Q: What is the target, and where does the binder sit?

A: It is a Brevibacillus protein annotated as containing a DmmA-like C-terminal domain, after a dimethylamine monooxygenase subunit. The binder, a nanobody, sits on strands and loops toward the C-terminal end. All structures and binding effects here are model predictions, so experiments might show otherwise.

Q: The target sequence is: MQKQRCVLLVDAAGEPASHELRKQLSESNLPFEVHHVGKGSLGQPGLAELLSNQQIGTYLYVYTAWDLQKPLLRLAEEAGFSDDEMECRGFGPMSKQVYCSACQEMNEVQQELELFCDFCGIHLTVSDHFSKRLQAYLGYTSIQ

The starting nanobody, numbered sequentially rather than by an antibody scheme, is: EVQLVESGGGLVQAGGSLRLSCVASGITLDGRDMAWYRQPPGNERDWVATIFDDTTLYADSVKGRFTVSRDNAKNTLYLQMNSLEPEDTATYYCWDMENQIWGQGTLVTVSS

A model of the two together, with the target as the first chain:
Amino acid sequence: MQKQRCVLLVDAAGEPASHELRKQLSESNLPFEVHHVGKGSLGQPGLAELLSNQQIGTYLYVYTAWDLQKPLLRLAEEAGFSDDEMECRGFGPMSKQVYCSACQEMNEVQQELELFCDFCGIHLTVSDHFSKRLQAYLGYTSIQ
Amino acid sequence: EVQLVESGGGLVQAGGSLRLSCVASGITLDGRDMAWYRQPPGNERDWVATIFDDTTLYADSVKGRFTVSRDNAKNTLYLQMNSLEPEDTATYYCWDMENQIWGQGTLVTVSS
């Protein structure tokens, strides 16, 4: 796909990497816009409208924290962007902490509903409930 | 100094019931993430249940038979065990998930 112009959706986590991208786009003489986004942007109609009003030939960069990636990808797909019209990169901590009920060690996962504990190897199911005190989900064992 | 002291273990016949207690000192149990574990003879500790503030999760092997509760006035965590089976025989421990402190355990023996 030949790019005619670019739109960058950036948050604090993606900001450092976006500077290298902006440099490359300027050196290639590609016009671009930068829009700073956050979790509050997901509830606002303005972002969905911005994406829906883009012309054919617009390439989208989504450089944000991991927890914004899926929601922003969904908005972009609803606005008509295909996989070959965008580049999404997640930054910062991987999205979830999971407490292993078997060995009591903390694990990190992205969107997985199951994992093998990195410390004891047991198969865990990730709970639906989040503990504010632990800042984690429970990884518990199932007899399946 | 945080201490957890389990009690209420003993010998019970299959099909019977027991209630275990875990009395805490040095912390307030209200809203705290706590768990019950058990160690069968000659085996590793197994997860039994976890209480997050007002939500409880149970291992499949005890679901429907065991209930976790707490009495904040007595600073005590309970494990009500019903319909006990011989495979429930173990030393039972309470666990403070935040401070990572074990109690000393209480032995439950379920006879046929």

Is mutating the binder's threonine 55 to serine bad news for binding?

A: No, it is predicted to be neutral. In CDR2, Thr55 rests against the target's His129, which serine only grazes. The lost methyl group seems to matter little, and the starting design remains the current lead.

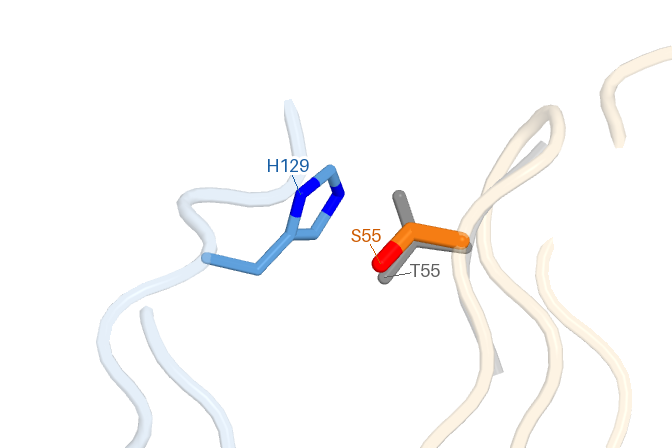
Threonine 55 to serine beside His129, with the old side chain gray, the new one orange and target residues blue. Dashes in these pictures mark polar contacts in a single prediction; a bond that most other predictions lack is treated as absent in the text.

Q: Where does glutamine 100 to aspartate land relative to the current lead?

A: Below it, in the prediction. This CDR3 glutamine only brushes the target's Gln104, and the variant has no reliable pose, so contacts don't explain the drop.

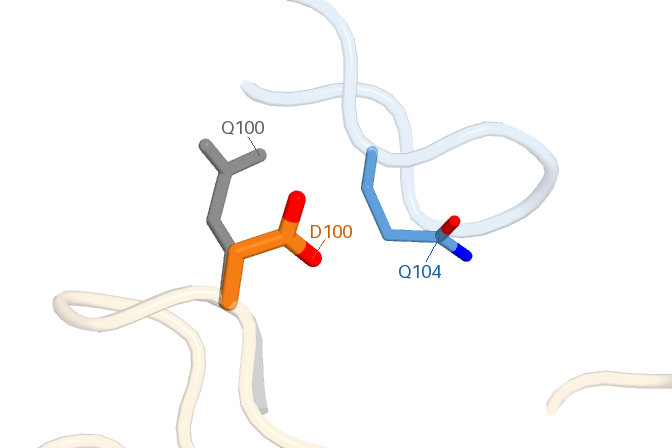
Glutamine 100 to aspartate near the target's Gln104, overlaid on the earlier pose.

Q: How does arginine 32 to lysine affect affinity?

A: There is no discernible predicted effect. Arg32, in CDR1, puts a positive charge near the target's Arg133. Lysine keeps that charge, though its placement is uncertain.

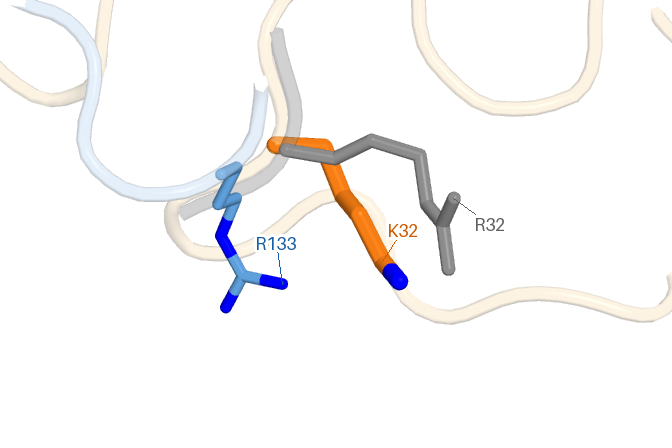
Arginine 32 to lysine near the target's Arg133.

Q: Does glycine 31 to aspartate hurt binding?

A: No, predicted binding is about the same. Aspartate turns a marginal CDR1 contact with the target's Arg133 into a salt bridge, but the cost of shedding water may cancel the attraction. The mutation is not kept.

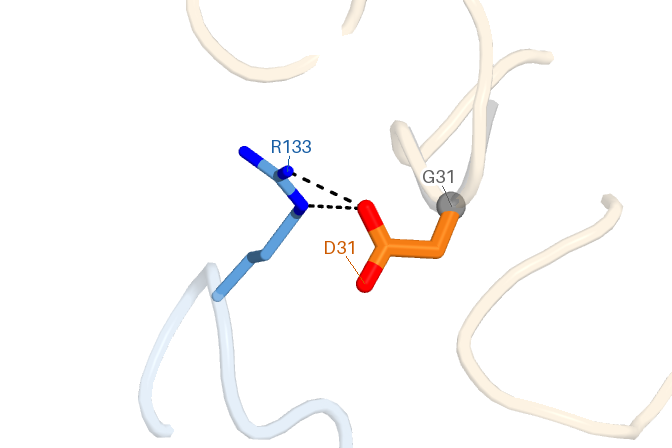
Glycine 31 to aspartate beside the target's Arg133.

Q: Where does leucine 57 to proline land?

A: Below the current lead, as modelled. Leu57, in CDR2, lies against the target's Leu138. The variant's pose is uncertain, but proline may shorten that hydrophobic reach and strain the backbone.

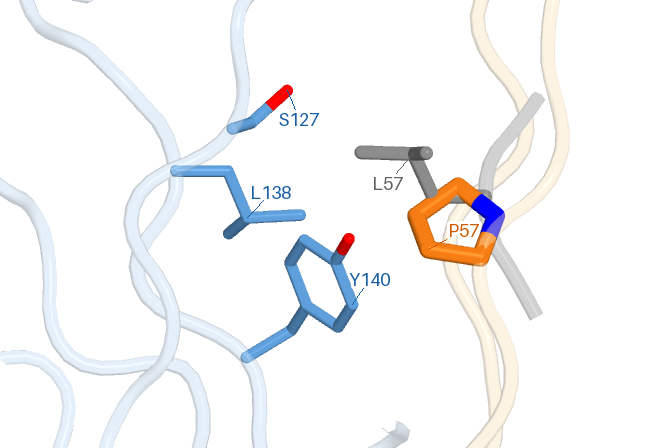
Leucine 57 to proline near the target's Ser127, Leu138 and Tyr140.

Q: What is the effect of phenylalanine 52 to methionine on affinity?

A: The predictions show little change. The CDR2 phenylalanine contacts the target's His129, Ser131 and Leu138. Methionine cannot be placed reliably, but as another sizeable hydrophobic residue it may be an adequate substitute.

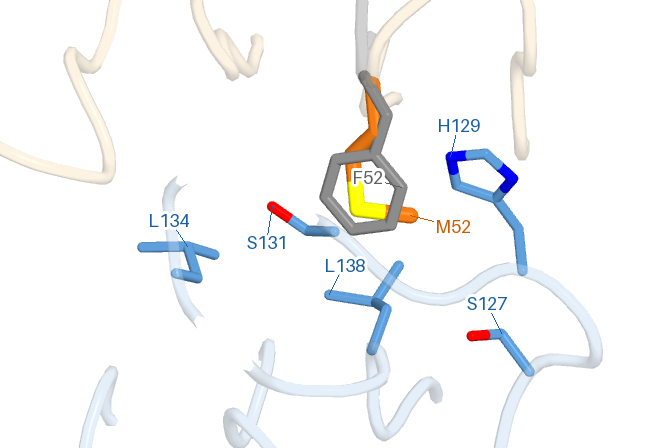
Phenylalanine 52 to methionine near the target's His129, Ser131, Leu134 and Leu138.

Q: Is threonine 50 to asparagine bad news?

A: Yes, predicted binding suffers. Thr50, in CDR2, touches the target's Leu138. No dependable pose emerges, though a polar amide plausibly suits that greasy neighbor poorly.

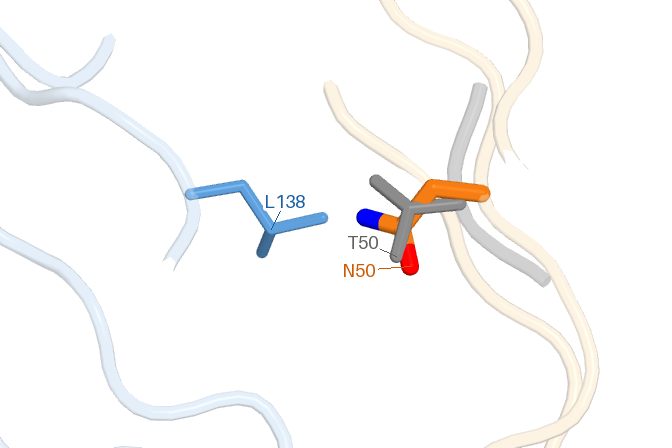
Threonine 50 to asparagine near the target's Leu138, overlaid on the earlier pose.

Q: How does phenylalanine 52 to lysine compare with the current lead?

A: It is predicted to fall below it. The pose is unresolved, but bringing a charge to where the ring meets the target's Leu138 is probably costly.

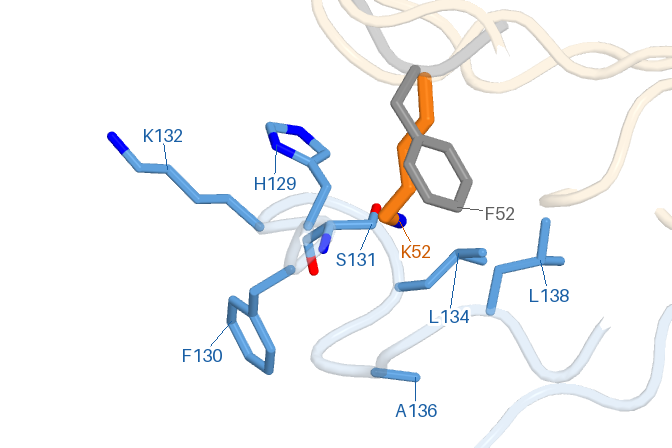
Phenylalanine 52 to lysine near the target's His129, Ser131 and Leu138, overlaid on the earlier pose.

Q: Evaluate leucine 57 to tyrosine.

A: Predicted affinity increases greatly, making this the current lead. Tyrosine keeps leucine's contact with the target's Leu138, extends to Ser127 and Tyr140, and hydrogen bonds to Asp128 and the His129 backbone. A ring tipped with a hydroxyl seems well matched to a hydrophobic patch with a polar rim. The binder's Gly31 backbone also gains a hydrogen bond to the target's Arg133.

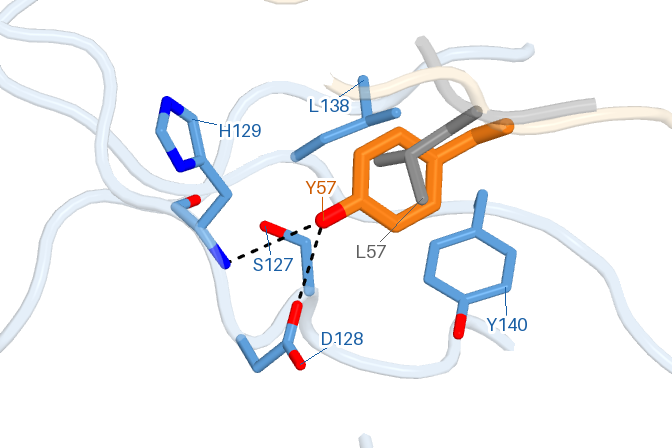
Leucine 57 to tyrosine among the target's Ser127, Asp128, His129, Leu138 and Tyr140.

Q: Is phenylalanine 52 to asparagine bad for binding?

A: Yes, modelled binding weakens. In the current lead, the ring nestles among the target's His129, Ser131, Leu134, Tyr137 and Leu138. With asparagine, the binder adopts a different pose and this residue meets the target's Ala12, suggesting that a small polar side chain cannot anchor the original arrangement.

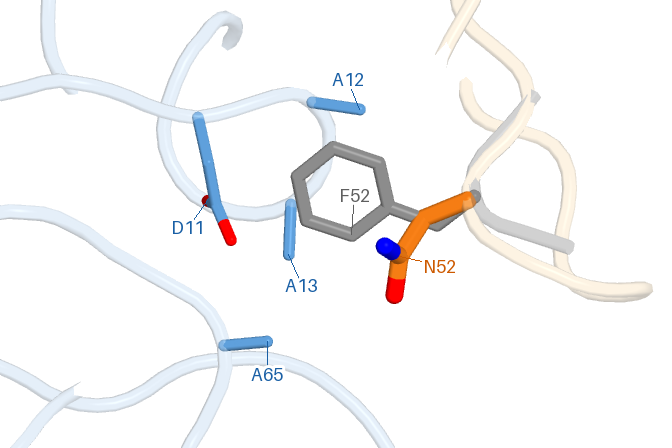
Phenylalanine 52 to asparagine near the target's Ala12, with the old binder overlaid on the new pose.

Q: Where does phenylalanine 52 to tryptophan land?

A: Above the current lead in the prediction, so it takes over. Tryptophan keeps phenylalanine's contacts, reaches the target's Tyr99 and Ala136, and hydrogen bonds to the backbone at His129 and Ala136. The fuller fit apparently outweighs losing the binder's Gly31 hydrogen bond and its Asp60 contact with the target's Ser142.

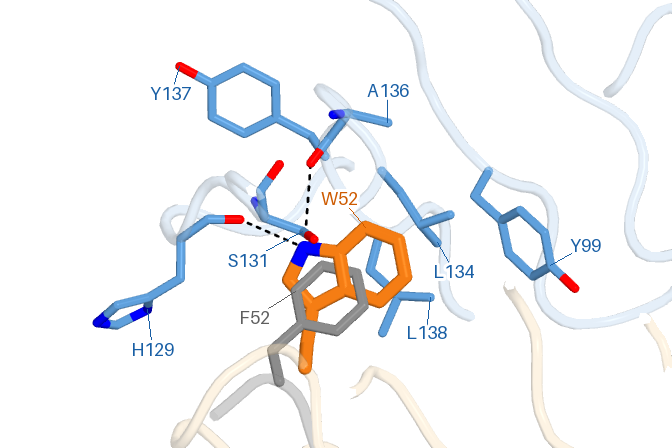
Phenylalanine 52 to tryptophan among the target's Tyr99, His129, Leu134, Ala136 and Leu138.

Q: What does tyrosine 57 to arginine do to affinity?

A: Predicted affinity decreases sharply, and the pose becomes unreliable. Arginine could in principle pair with the target's Asp128, but it probably cannot replace the ring's fit against Leu138 and Tyr140.

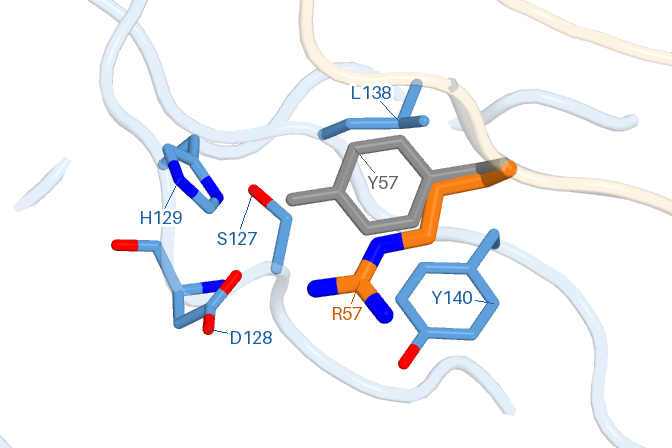
Tyrosine 57 to arginine near the target's Asp128, Leu138 and Tyr140, overlaid on the earlier pose.

Q: Is tyrosine 57 to serine bad news?

A: Yes, predicted binding suffers badly, again without a trustworthy pose. Serine keeps a hydroxyl but is probably too short to reach the target's Asp128 and His129 or cover Leu138. Tyr57 stays.

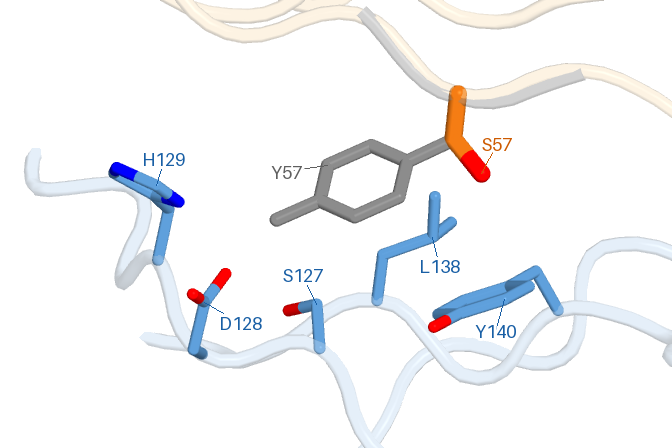
Tyrosine 57 to serine near the target's Asp128, His129 and Leu138, overlaid on the earlier pose.

Q: Where does arginine 32 to tyrosine stand?

A: Below the current lead, as computed. Tyrosine preserves contact with the target's Arg133 while removing the like-charge pairing, and the binder's Asp60 regains the target's Ser142. These contacts don't account for the decline.

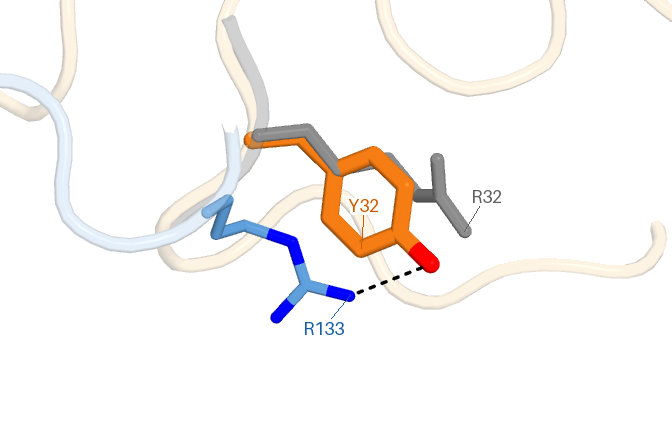
Arginine 32 to tyrosine beside the target's Arg133.

Q: Evaluate glutamate 98 to isoleucine.

A: Predicted affinity decreases. This CDR3 position trades a salt bridge with the target's Arg133 for nonpolar contact with Arg133 and Leu134. The binder's Arg32 also loses its packing against Arg133, while its Gly31 and Asp60 contacts return. The charge pair seems worth more than those gains.

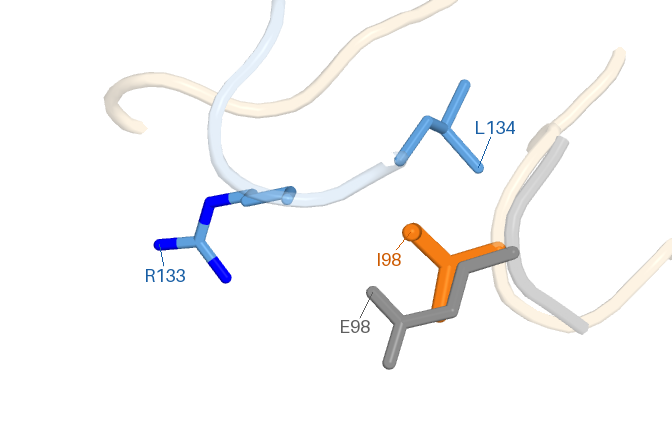
Glutamate 98 to isoleucine beside the target's Arg133 and Leu134.

Q: Does threonine 50 to isoleucine harm binding?

A: No, the prediction is neutral. Both branched side chains touch the target's Leu138, which may explain why isoleucine is tolerated where asparagine is not. The binder's Trp47 gains a hydrogen bond to the target's Thr141 without clear benefit, so Thr50 stays.

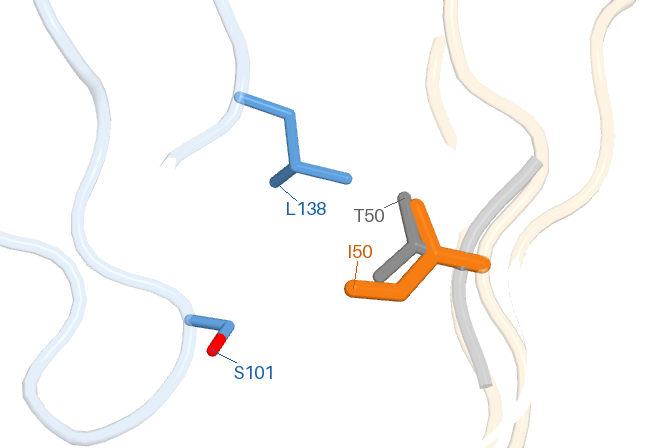
Threonine 50 to isoleucine near the target's Ser101 and Leu138.

Q: Where does tryptophan 95 to phenylalanine land?

A: Above the current lead, as predicted, and it is kept. The smaller CDR3 ring still rests on the target's Gln104 but gives up a hydrogen bond to Tyr99, which the binder's Met97 backbone now supplies. The target's Leu134 meets the binder's Glu98 instead of Met97. The binder's Asp60 regains the target's Ser142, while Thr55 loses a hydrogen bond to His129. The gain may come from the loop settling differently.

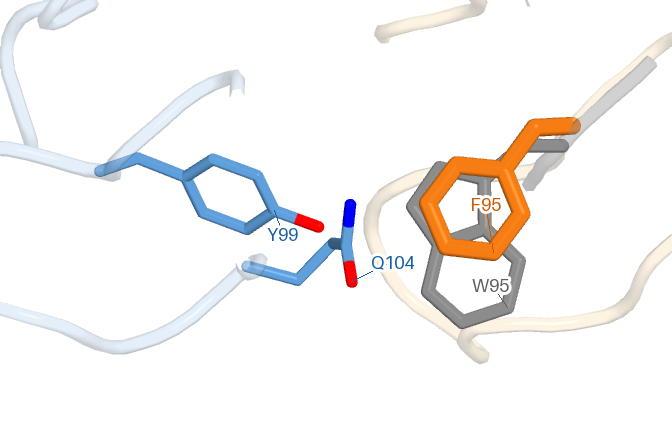
Tryptophan 95 to phenylalanine beside the target's Tyr99 and Gln104.

Q: Which design is best overall?

A: The one combining leucine 57 to tyrosine, phenylalanine 52 to tryptophan and tryptophan 95 to phenylalanine. It is predicted to bind far better than the start, with moderate confidence in the interface.

Its sequence is: EVQLVESGGGLVQAGGSLRLSCVASGITLDGRDMAWYRQPPGNERDWVATIWDDTTYYADSVKGRFTVSRDNAKNTLYLQMNSLEPEDTATYYCFDMENQIWGQGTLVTVSS

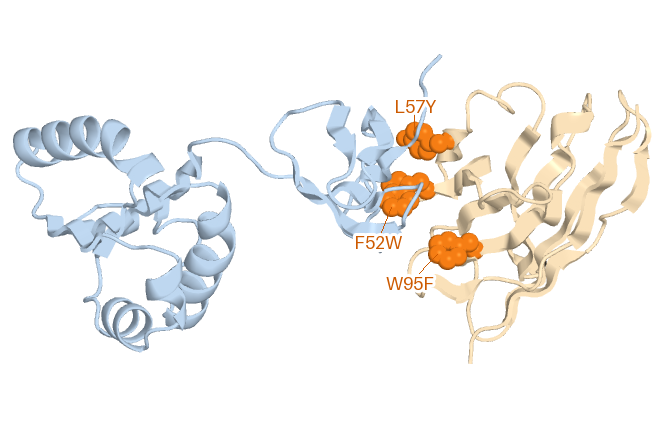
The final complex, with the target pale blue, the binder pale orange and the changed side chains as orange spheres.

Q: What does this target want from a binder?

A: The predictions favor large aromatics in CDR2 that cover the target's Leu138 and hydrogen bond to the neighboring loop: tryptophan at binder position 52 and tyrosine at 57. In CDR3, they favor phenylalanine at 95 against the target's Gln104, and glutamate at 98 to pair with Arg133. Position 50 accepts threonine or isoleucine, and 32 arginine or lysine.

The binder's Asp33, Tyr37, Trp47 and Asp60 hold the target's Ser131, Ser101, Tyr140 and Ile143, respectively, though their importance is untested.

The predictions argue against lysine or asparagine at binder position 52, proline, arginine or serine at 57, asparagine at 50, tyrosine at 32, isoleucine at 98 and aspartate at 100.